Editing a nanobody against an M67 family peptidase

The target is an M67 family peptidase from the FCB group of bacteria, and the chain shown may be one domain of the protein.

Target sequence: MRIIFSRLLWEDIRRHSAEGYPEEICGILIGEERGAERRVSRLVRAGNRMEENRRRRYLIEPLELARVERDADARGETLLGFYHSHPDHPPRPSETDLAWAWPFYSYVIQSVVKGEPKEGRCWRLREDGKGFREEEIVVE

The site takes in a helix bearing target Pro62, Leu63 and Ala66, an aromatic-rich stretch from Trp100 to Tyr105, and a loop around Glu127. Facing it is a nanobody, a single antibody domain with three binding loops, CDR1 to CDR3.

Starting nanobody: QVQLVESGGGLVQPGGRLRLSCAASGFTFSLAVMQWYRQSPGTERELVAAIYVGRGATDYGDSVKGRFTISRDNAKTTVYLEMNSLKPEDTATYYCSAMYRGKLYWGRGTQVTVSS

Predicted starting complex, target first:
Amino acid sequence: MRIIFSRLLWEDIRRHSAEGYPEEICGILIGEERGAERRVSRLVRAGNRMEENRRRRYLIEPLELARVERDADARGETLLGFYHSHPDHPPRPSETDLAWAWPFYSYVIQSVVKGEPKEGRCWRLREDGKGFREEEIVVE
Amino acid sequence: QVQLVESGGGLVQPGGRLRLSCAASGFTFSLAVMQWYRQSPGTERELVAAIYVGRGATDYGDSVKGRFTISRDNAKTTVYLEMNSLKPEDTATYYCSAMYRGKLYWGRGTQVTVSS
Repeated sequence: MRIIFSRLLWEDIRRHSAEGYPEEICGILIGEERGAERRVSRLVRAGNRMEENRRRRYLIEPLELARVERDADARGETLLGFYHSHPDHPPRPSETDLAWAWPFYSYVIQSVVKGEPKEGRCWRLREDGKGFREEEIVVE
Repeated sequence: QVQLVESGGGLVQPGGRLRLSCAASGFTFSLAVMQWYRQSPGTERELVAAIYVGRGATDYGDSVKGRFTISRDNAKTTVYLEMNSLKPEDTATYYCSAMYRGKLYWGRGTQVTVSS
């Protein structure tokens, strides 16, 4: 199980995360899925509405998610998952991340410490819904 | 085949209550985010409530928060919407929805009419 980024796209996630520090940022991962591999082809930065209602920044309203999925499908693409930053925290899912997770998707968490992007890790909700399993990140 | 079948709609007076049910089949229910949407003629569908997997976190549209409650019974593969203190502006077709494995599925809807 692995998710593949070009170096350009991976650096875009890190840049977005640093630009938003000390706030959490989020975005959407779009690309294609073949078997156990997900290849990201583009990113869509999500808006900051989630900050205002105290929900996690990576949460997308269901109808907006449906619209993004529909647009991606029309382009021959697939919605693969989400990314968000953890300002001054490790790149591991929180209890809140677990409570609001969408099953099936990849979740990239980018740690940003004192404004500098650090380690990023990727997770998927377990099929039993009781935690996350780590997914390997490959940068090409 | 995914099926979502709503029931429990009807005509009710302002201040009344209704309980909607959505029987689901054709997917692993416990791994779906279940939702209720509504739509009035000439408007776009709007989120009423959502209930997530795991802990079952819930989210509500601003106009129904505090009045409506979403719940789920994974053993019965059923999601519910308890609607209290109903207002004329709650009149709409209510749709059950499931997000499962990256796809959004819809029921056919049930009509709720709040009228004096």

Residues are numbered sequentially along each chain, not by an antibody scheme. Every structure and effect here is computed, not measured. Each mutant is made from and compared with the best design so far, called the reference.

What happens when Y52F takes the hydroxyl off an aromatic ring in CDR2?

Result: Predicted affinity increases, and this mutant becomes the reference. Binder Tyr52 lies against target Trp100 and Trp102. Phe52 keeps both and adds target Tyr58 and Ala101, which suggests that a wholly nonpolar ring settles better among these neighbors.

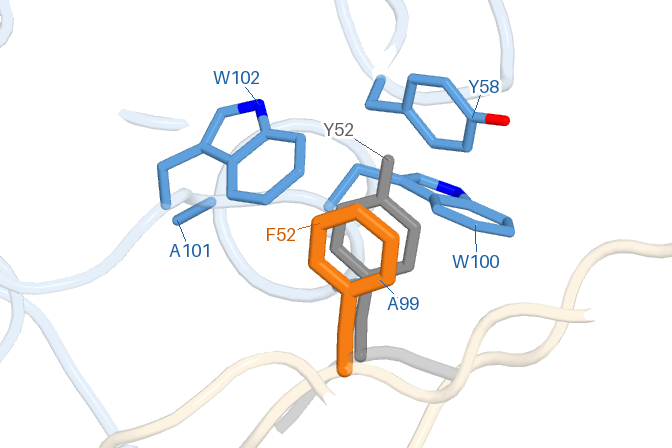
Y52F, with the old side chain in gray, the new one in orange, and target Tyr58, Trp100, Ala101 and Trp102 in blue. Dashes in these pictures mark polar contacts in a single prediction; the text goes by what most predictions agree on, which may be fewer bonds.

How does G54V, which gives a CDR2 glycine a branched side chain, fare?

Result: It comes out behind in the prediction. Binder Gly54 grazes target Asp128 and Gly129, and Val54 brushes Pro103, Leu125 and Glu127 as well without settling on any. The nanobody shifts. Its Leu47 replaces its Gln35 against target Pro62, and its Leu31 leaves target Phe104 and Glu127.

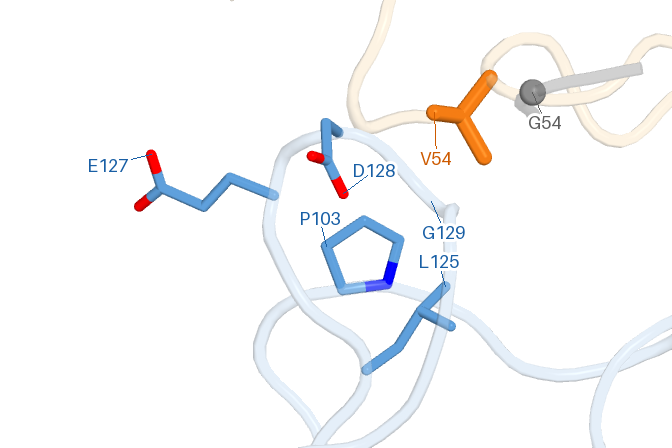
G54V near target Pro103, Leu125, Glu127, Asp128 and Gly129, with the old binder laid onto the new pose.

What about L31I/R55K/D59I/Y100Q, spread over all three loops?

Result: The mutant underperforms in silico. Binder Ile31 trades target Phe104 for Asp128, and binder Ile59 loses the aspartate's hydrogen bond to target Tyr58. Binder Lys55 reaches target Leu98 and Ala99, while binder Gln100 stays on Phe104. No single edit can be blamed.

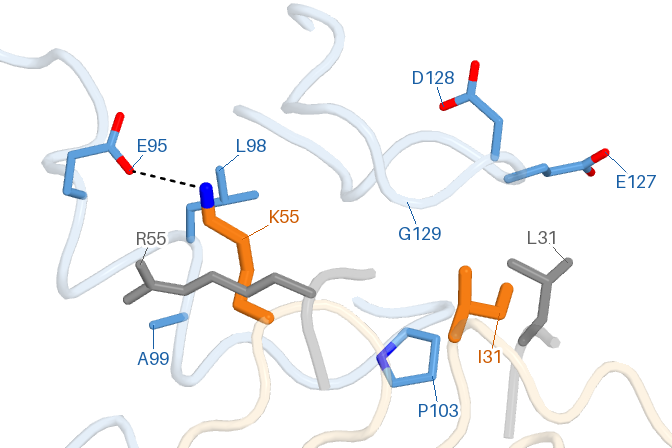
L31I and R55K among target Glu95, Leu98, Ala99, Glu127 and Asp128.

And if L31T alone puts a small polar residue in CDR1?

Result: Predicted affinity is about unchanged, and the reference stays. Binder Thr31 keeps target Glu127 but lets go of target Phe104, as do binder Tyr100 and Arg101. The contacts do not explain why these losses cost so little.

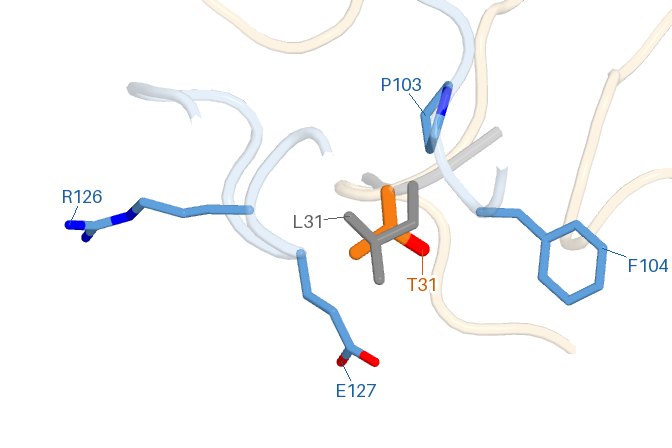
L31T beside target Pro103, Phe104, Arg126 and Glu127.

What do we expect of F52H/D59G/Y100R/R101L?

Result: There is a large predicted loss. In the reference, binder Phe52 and Asp59 both meet target Tyr58 and Trp100, while binder Tyr100 and Arg101 rest on target Phe104. The mutant cannot be placed reliably, so its contacts are unknown. Altering the partners of both aromatic patches at once may be too much.

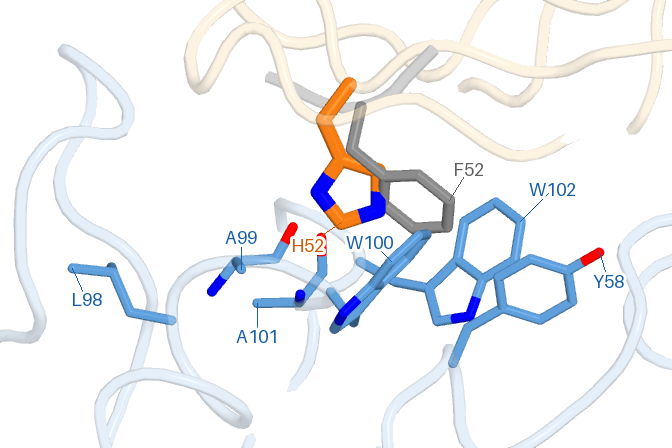
F52H near target Tyr58, Trp100 and Trp102, with the mutant laid onto the earlier design's pose.

Where does L31D/F52S/A57V/L104F land?

Result: It comes out far behind in the prediction, with no dependable binding pose. Binder positions 31 and 52, both next to target aromatics, turn polar. Binder Ala57, against target Ala99 and Trp100, and binder Leu104, against target Ala66, both grow. Lost nonpolar surface or crowding could be responsible.

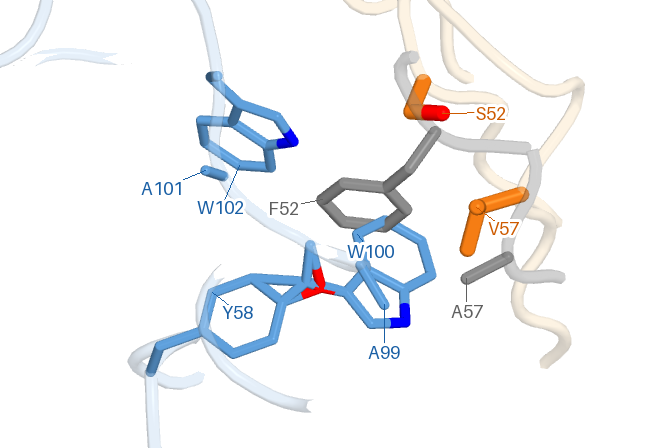
F52S and A57V with target Tyr58, Ala99, Trp100 and Trp102.

What does V33Y do by placing a large ring in CDR1?

Result: It is predicted to weaken binding. Binder Tyr33 touches target Trp102 as the valine does, but the nanobody moves, perhaps to make room. Some contacts form, including a hydrogen bond from the backbone of binder Gly102 to target Tyr105, while binder Phe52 loses target Ala101 and binder Leu31 loses target Glu127.

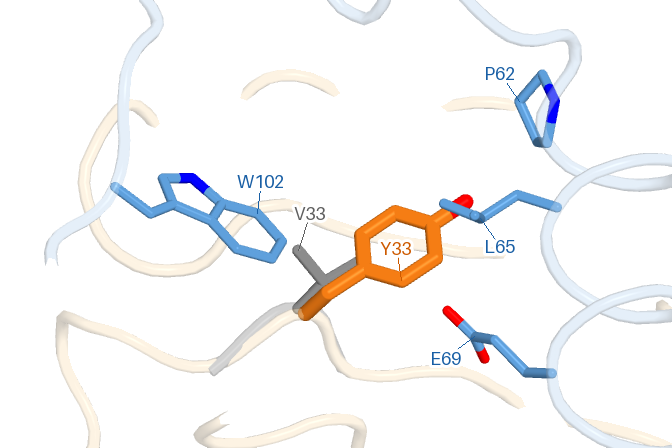
V33Y near target Pro62, Leu65, Glu69 and Trp102, with the old binder laid onto the new pose.

Suppose R55G removes a long, charged side chain from CDR2. What follows?

Result: Predicted affinity decreases. Binder Arg55 only skims target Glu95, and Gly55 has no lasting partner. Binder Phe52 also slips off target Ala101, so the effect may be indirect, through the shape of the loop.

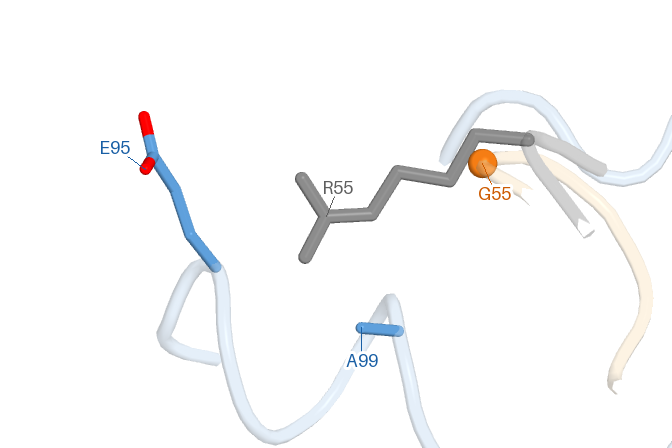
R55G beside target Glu95 and Ala99.

What if G102K adds a long, charged side chain to CDR3?

Result: The predicted gain is large, and the reference now carries Y52F/G102K. Binder Gly102 hardly reaches target Glu69 and Tyr105. Lys102 lies along target Glu69, Phe104 and Tyr105, forms a salt bridge with Glu33, and hydrogen bonds to Thr78 and the backbone of Leu79. Lysine seems to suit this spot because its hydrocarbon stem can cross the rings and deliver a positive tip to oxygen atoms beyond, despite the like charge of target Arg38 nearby.

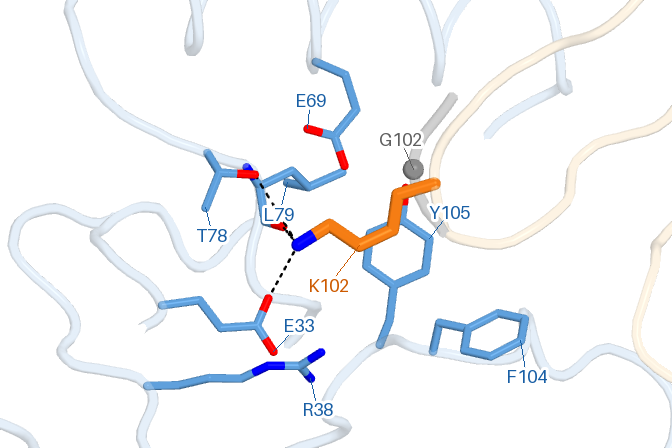
G102K with target Glu33, Arg38, Glu69, Thr78, Leu79, Phe104 and Tyr105.

How does L31Y/V53K/D59W/K102Y compare with this reference?

Result: It underperforms heavily in silico, and no trustworthy pose emerges. Tyrosine cannot reproduce the salt bridge from binder Lys102 to target Glu33. But the mutant also puts a charge where binder Val53 meets target Pro103 and enlarges two other interface residues, so the cause is not isolated.

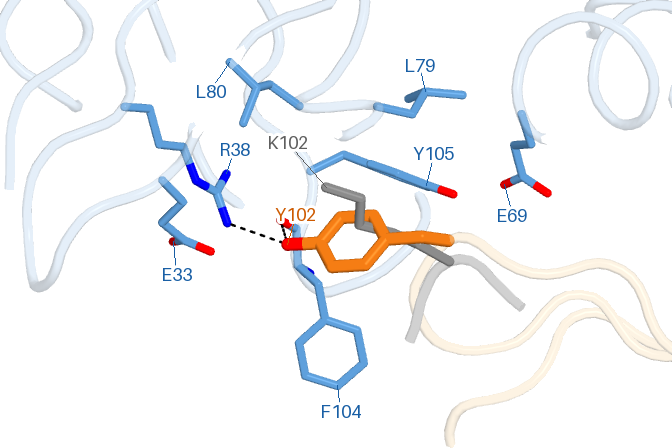
K102Y with target Glu33, Arg38, Glu69, Phe104 and Tyr105.

What comes of L31M, an exchange of one nonpolar side chain for another?

Result: Predicted affinity decreases sharply. Binder Met31 keeps target Phe104 and Glu127 and adds Pro103. Meanwhile binder Val53 loses that proline, and binder Met99 and Leu104 lose target Pro62. The methionine may gain its contact at the expense of the fit elsewhere.

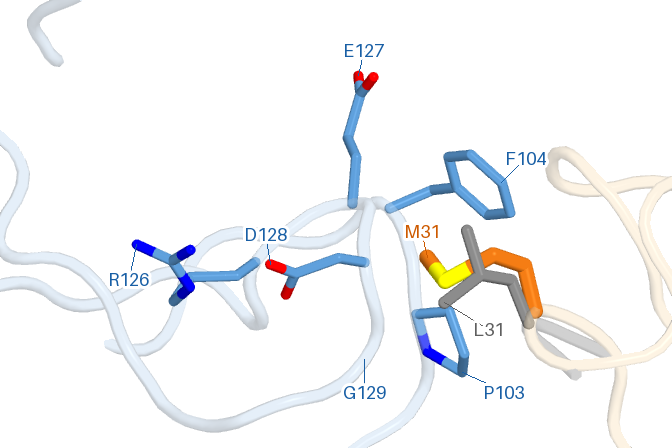
L31M beside target Pro103, Phe104 and Glu127.

Which way does L31Y/F52S/V53M/T58R go?

Result: It is predicted to weaken binding greatly. Binder Ser52 hydrogen bonds to the backbone of target Ala99 and keeps Trp100, but gives up Ala101 and Trp102. Binder Tyr31 exchanges target Phe104 for Asp128, while binder positions 53 and 58 keep their partners. The missing ring at 52 is a plausible cause, though untested alone.

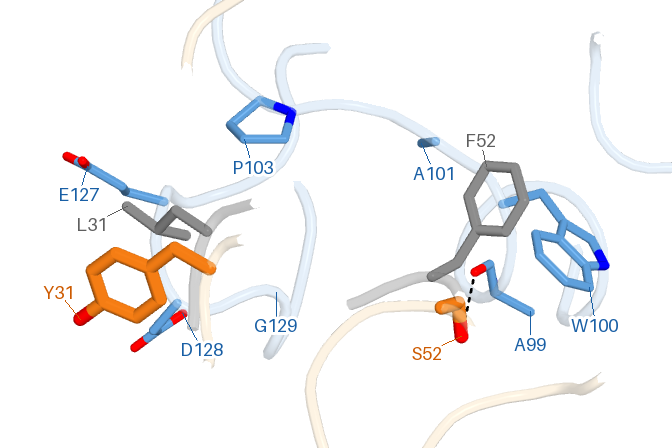
F52S and L31Y among target Ala99, Trp100, Ala101, Glu127 and Asp128.

What is the effect of one extra carbon, in V33L?

Result: The mutant falls far behind in the prediction. Binder Leu33 holds target Trp102 and reaches Pro62, but binder Leu104 comes off that proline. The salt bridge that binder Arg55 makes with target Glu95 in this reference also disappears. As with tyrosine, the added bulk may unsettle the fit.

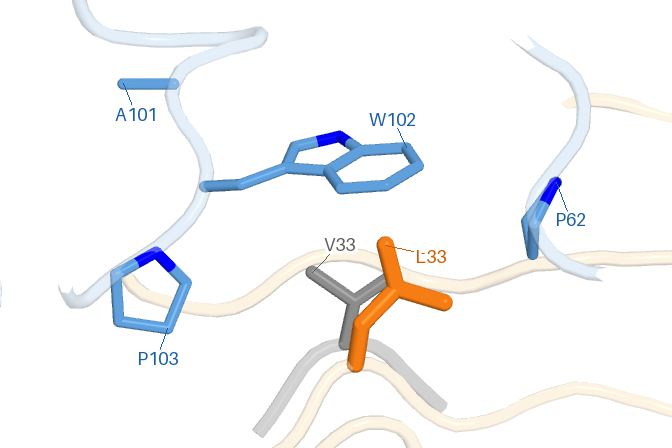
V33L near target Pro62, Ala101, Trp102 and Pro103.

And Y100R, swapping a CDR3 ring for a charge, on its own?

Result: It brings a large predicted loss. Binder Tyr100 rests on target Phe104, whereas Arg100 merely brushes it. Binder Leu31 loses Phe104 too, and binder Phe52 loses target Ala101. The tyrosine probably offers the target's ring a better surface than arginine does.

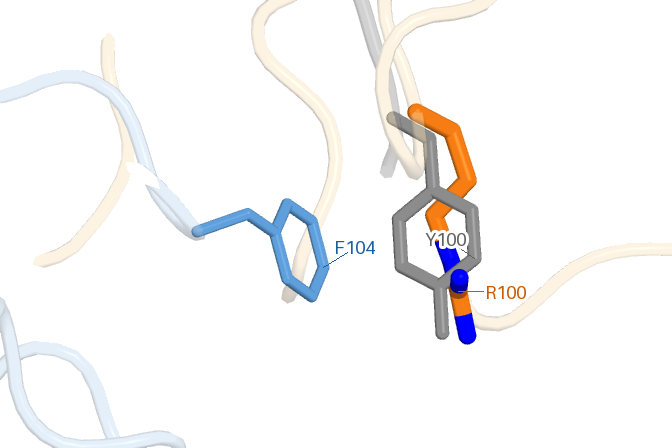
Y100R beside target Phe104.

What does R55S do to the design?

Result: The mutant draws about level in the prediction and is not carried forward. The salt bridge from binder Arg55 to target Glu95 goes, and Ser55 only grazes target Ala99. That charge pair apparently contributes little.

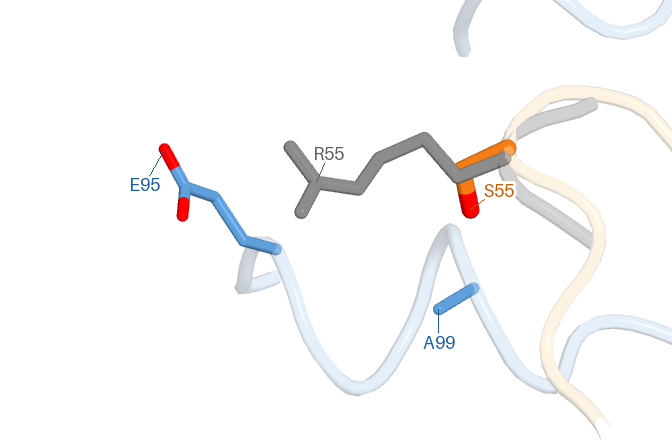
R55S beside target Glu95 and Ala99.

How about G54V/R55G/A57G/K102G, which removes one glycine and introduces three?

Result: Predicted affinity drops steeply. The pose moves, and binder Gly102 offers just a backbone hydrogen bond to target Tyr105 in place of the lysine's network. Binder Val54 settles on target Leu125 and Gly129, but binder Gly55 has no stable partner and Gly57 scarcely meets target Ala99 and Trp100. Given what G102K does alone, its reversal probably accounts for much of the loss.

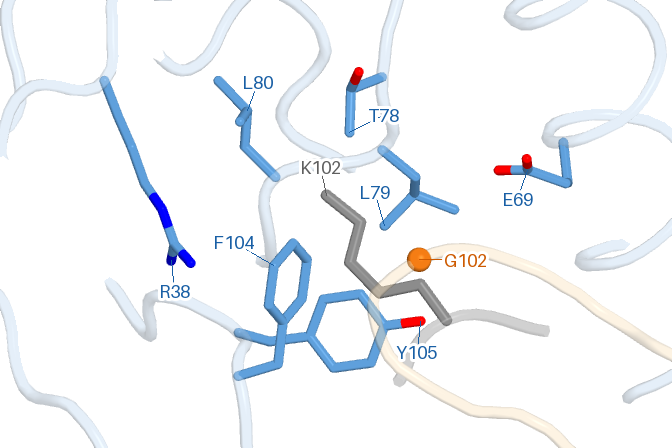
K102G with target Arg38, Glu69, Thr78, Leu79, Phe104 and Tyr105.

What if V33S makes position 33 smaller and polar?

Result: It underperforms in silico. Binder Ser33 still touches target Trp102, but binder Leu31 and Tyr100 leave target Phe104, and binder Phe52 leaves target Ala101. With larger and smaller replacements both behind, valine's size and nonpolar shape appear well matched here.

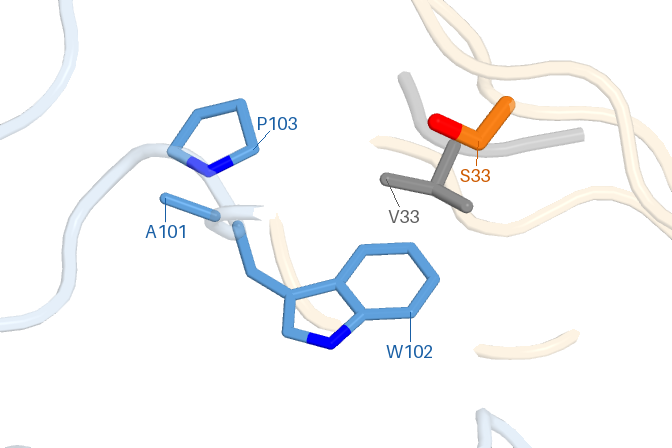
V33S near target Ala101, Trp102 and Pro103.

What do we make of L31M/G54V/R55G/L104M, three familiar edits and a new one?

Result: It outperforms the reference in silico and replaces it. Binder Met31 adds target Pro103, and binder Val54 now nestles against target Leu98 and Leu125. Binder Gly55 gives up the salt bridge to target Glu95, binder Met104 keeps the leucine's contacts with target Pro62, Leu63 and Ala66, and binder Phe52 gains target Leu59. L31M, G54V and R55G each give a predicted loss alone, the latter two on an earlier reference, so context appears to matter. Perhaps glycine at 55 lets the loop seat Val54 while Lys102 holds the pose, but no edit can be credited separately.

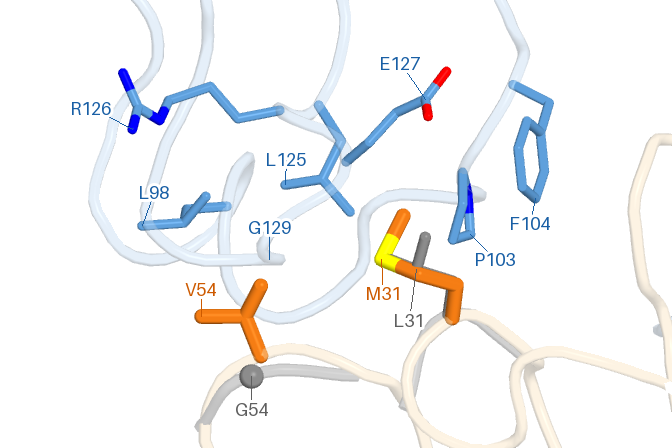
L31M and G54V among target Leu98, Pro103, Phe104, Leu125 and Glu127.

This mutant is the best design overall. It carries L31M/Y52F/G54V/R55G/G102K/L104M and comes out far ahead of the starting nanobody in the prediction, with a confidently modelled interface.

Final nanobody: QVQLVESGGGLVQPGGRLRLSCAASGFTFSMAVMQWYRQSPGTERELVAAIFVVGGATDYGDSVKGRFTISRDNAKTTVYLEMNSLKPEDTATYYCSAMYRKKMYWGRGTQVTVSS

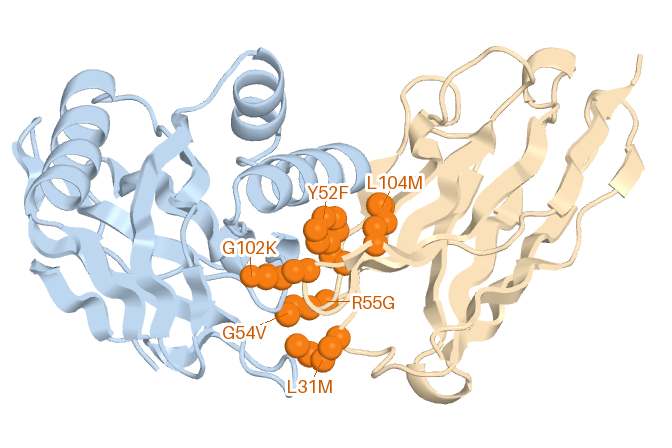
The whole final complex, with the target in pale blue, the binder in pale orange, and side chains that differ from the start as orange spheres.

So what does this target want from a binder? The predictions favor a mostly nonpolar face with one well-placed charge. That charge is binder Lys102, the largest single predicted gain, which reaches past target Phe104 and Tyr105 to Glu33, Thr78 and Leu79. Around target Trp100, Trp102 and Phe104, they favor phenylalanine at binder position 52, a compact valine at 33 and tyrosine over arginine at 100. Binder Gln35, Tyr37, Met99, Met104 and Trp106 cover the target helix from Pro62 to Ala66, though none is tested alone.

The predictions disfavor resizing binder Val33, and every combination that removes Lys102 or makes position 52 polar falls far behind. The salt bridge from binder position 55 appears dispensable. Binder Met31, Val54 and Gly55 are favored only as a set, together with Met104 and with Lys102 in place. An added contact is not enough to recommend an edit, since several mutants gain one locally while losing others across the interface.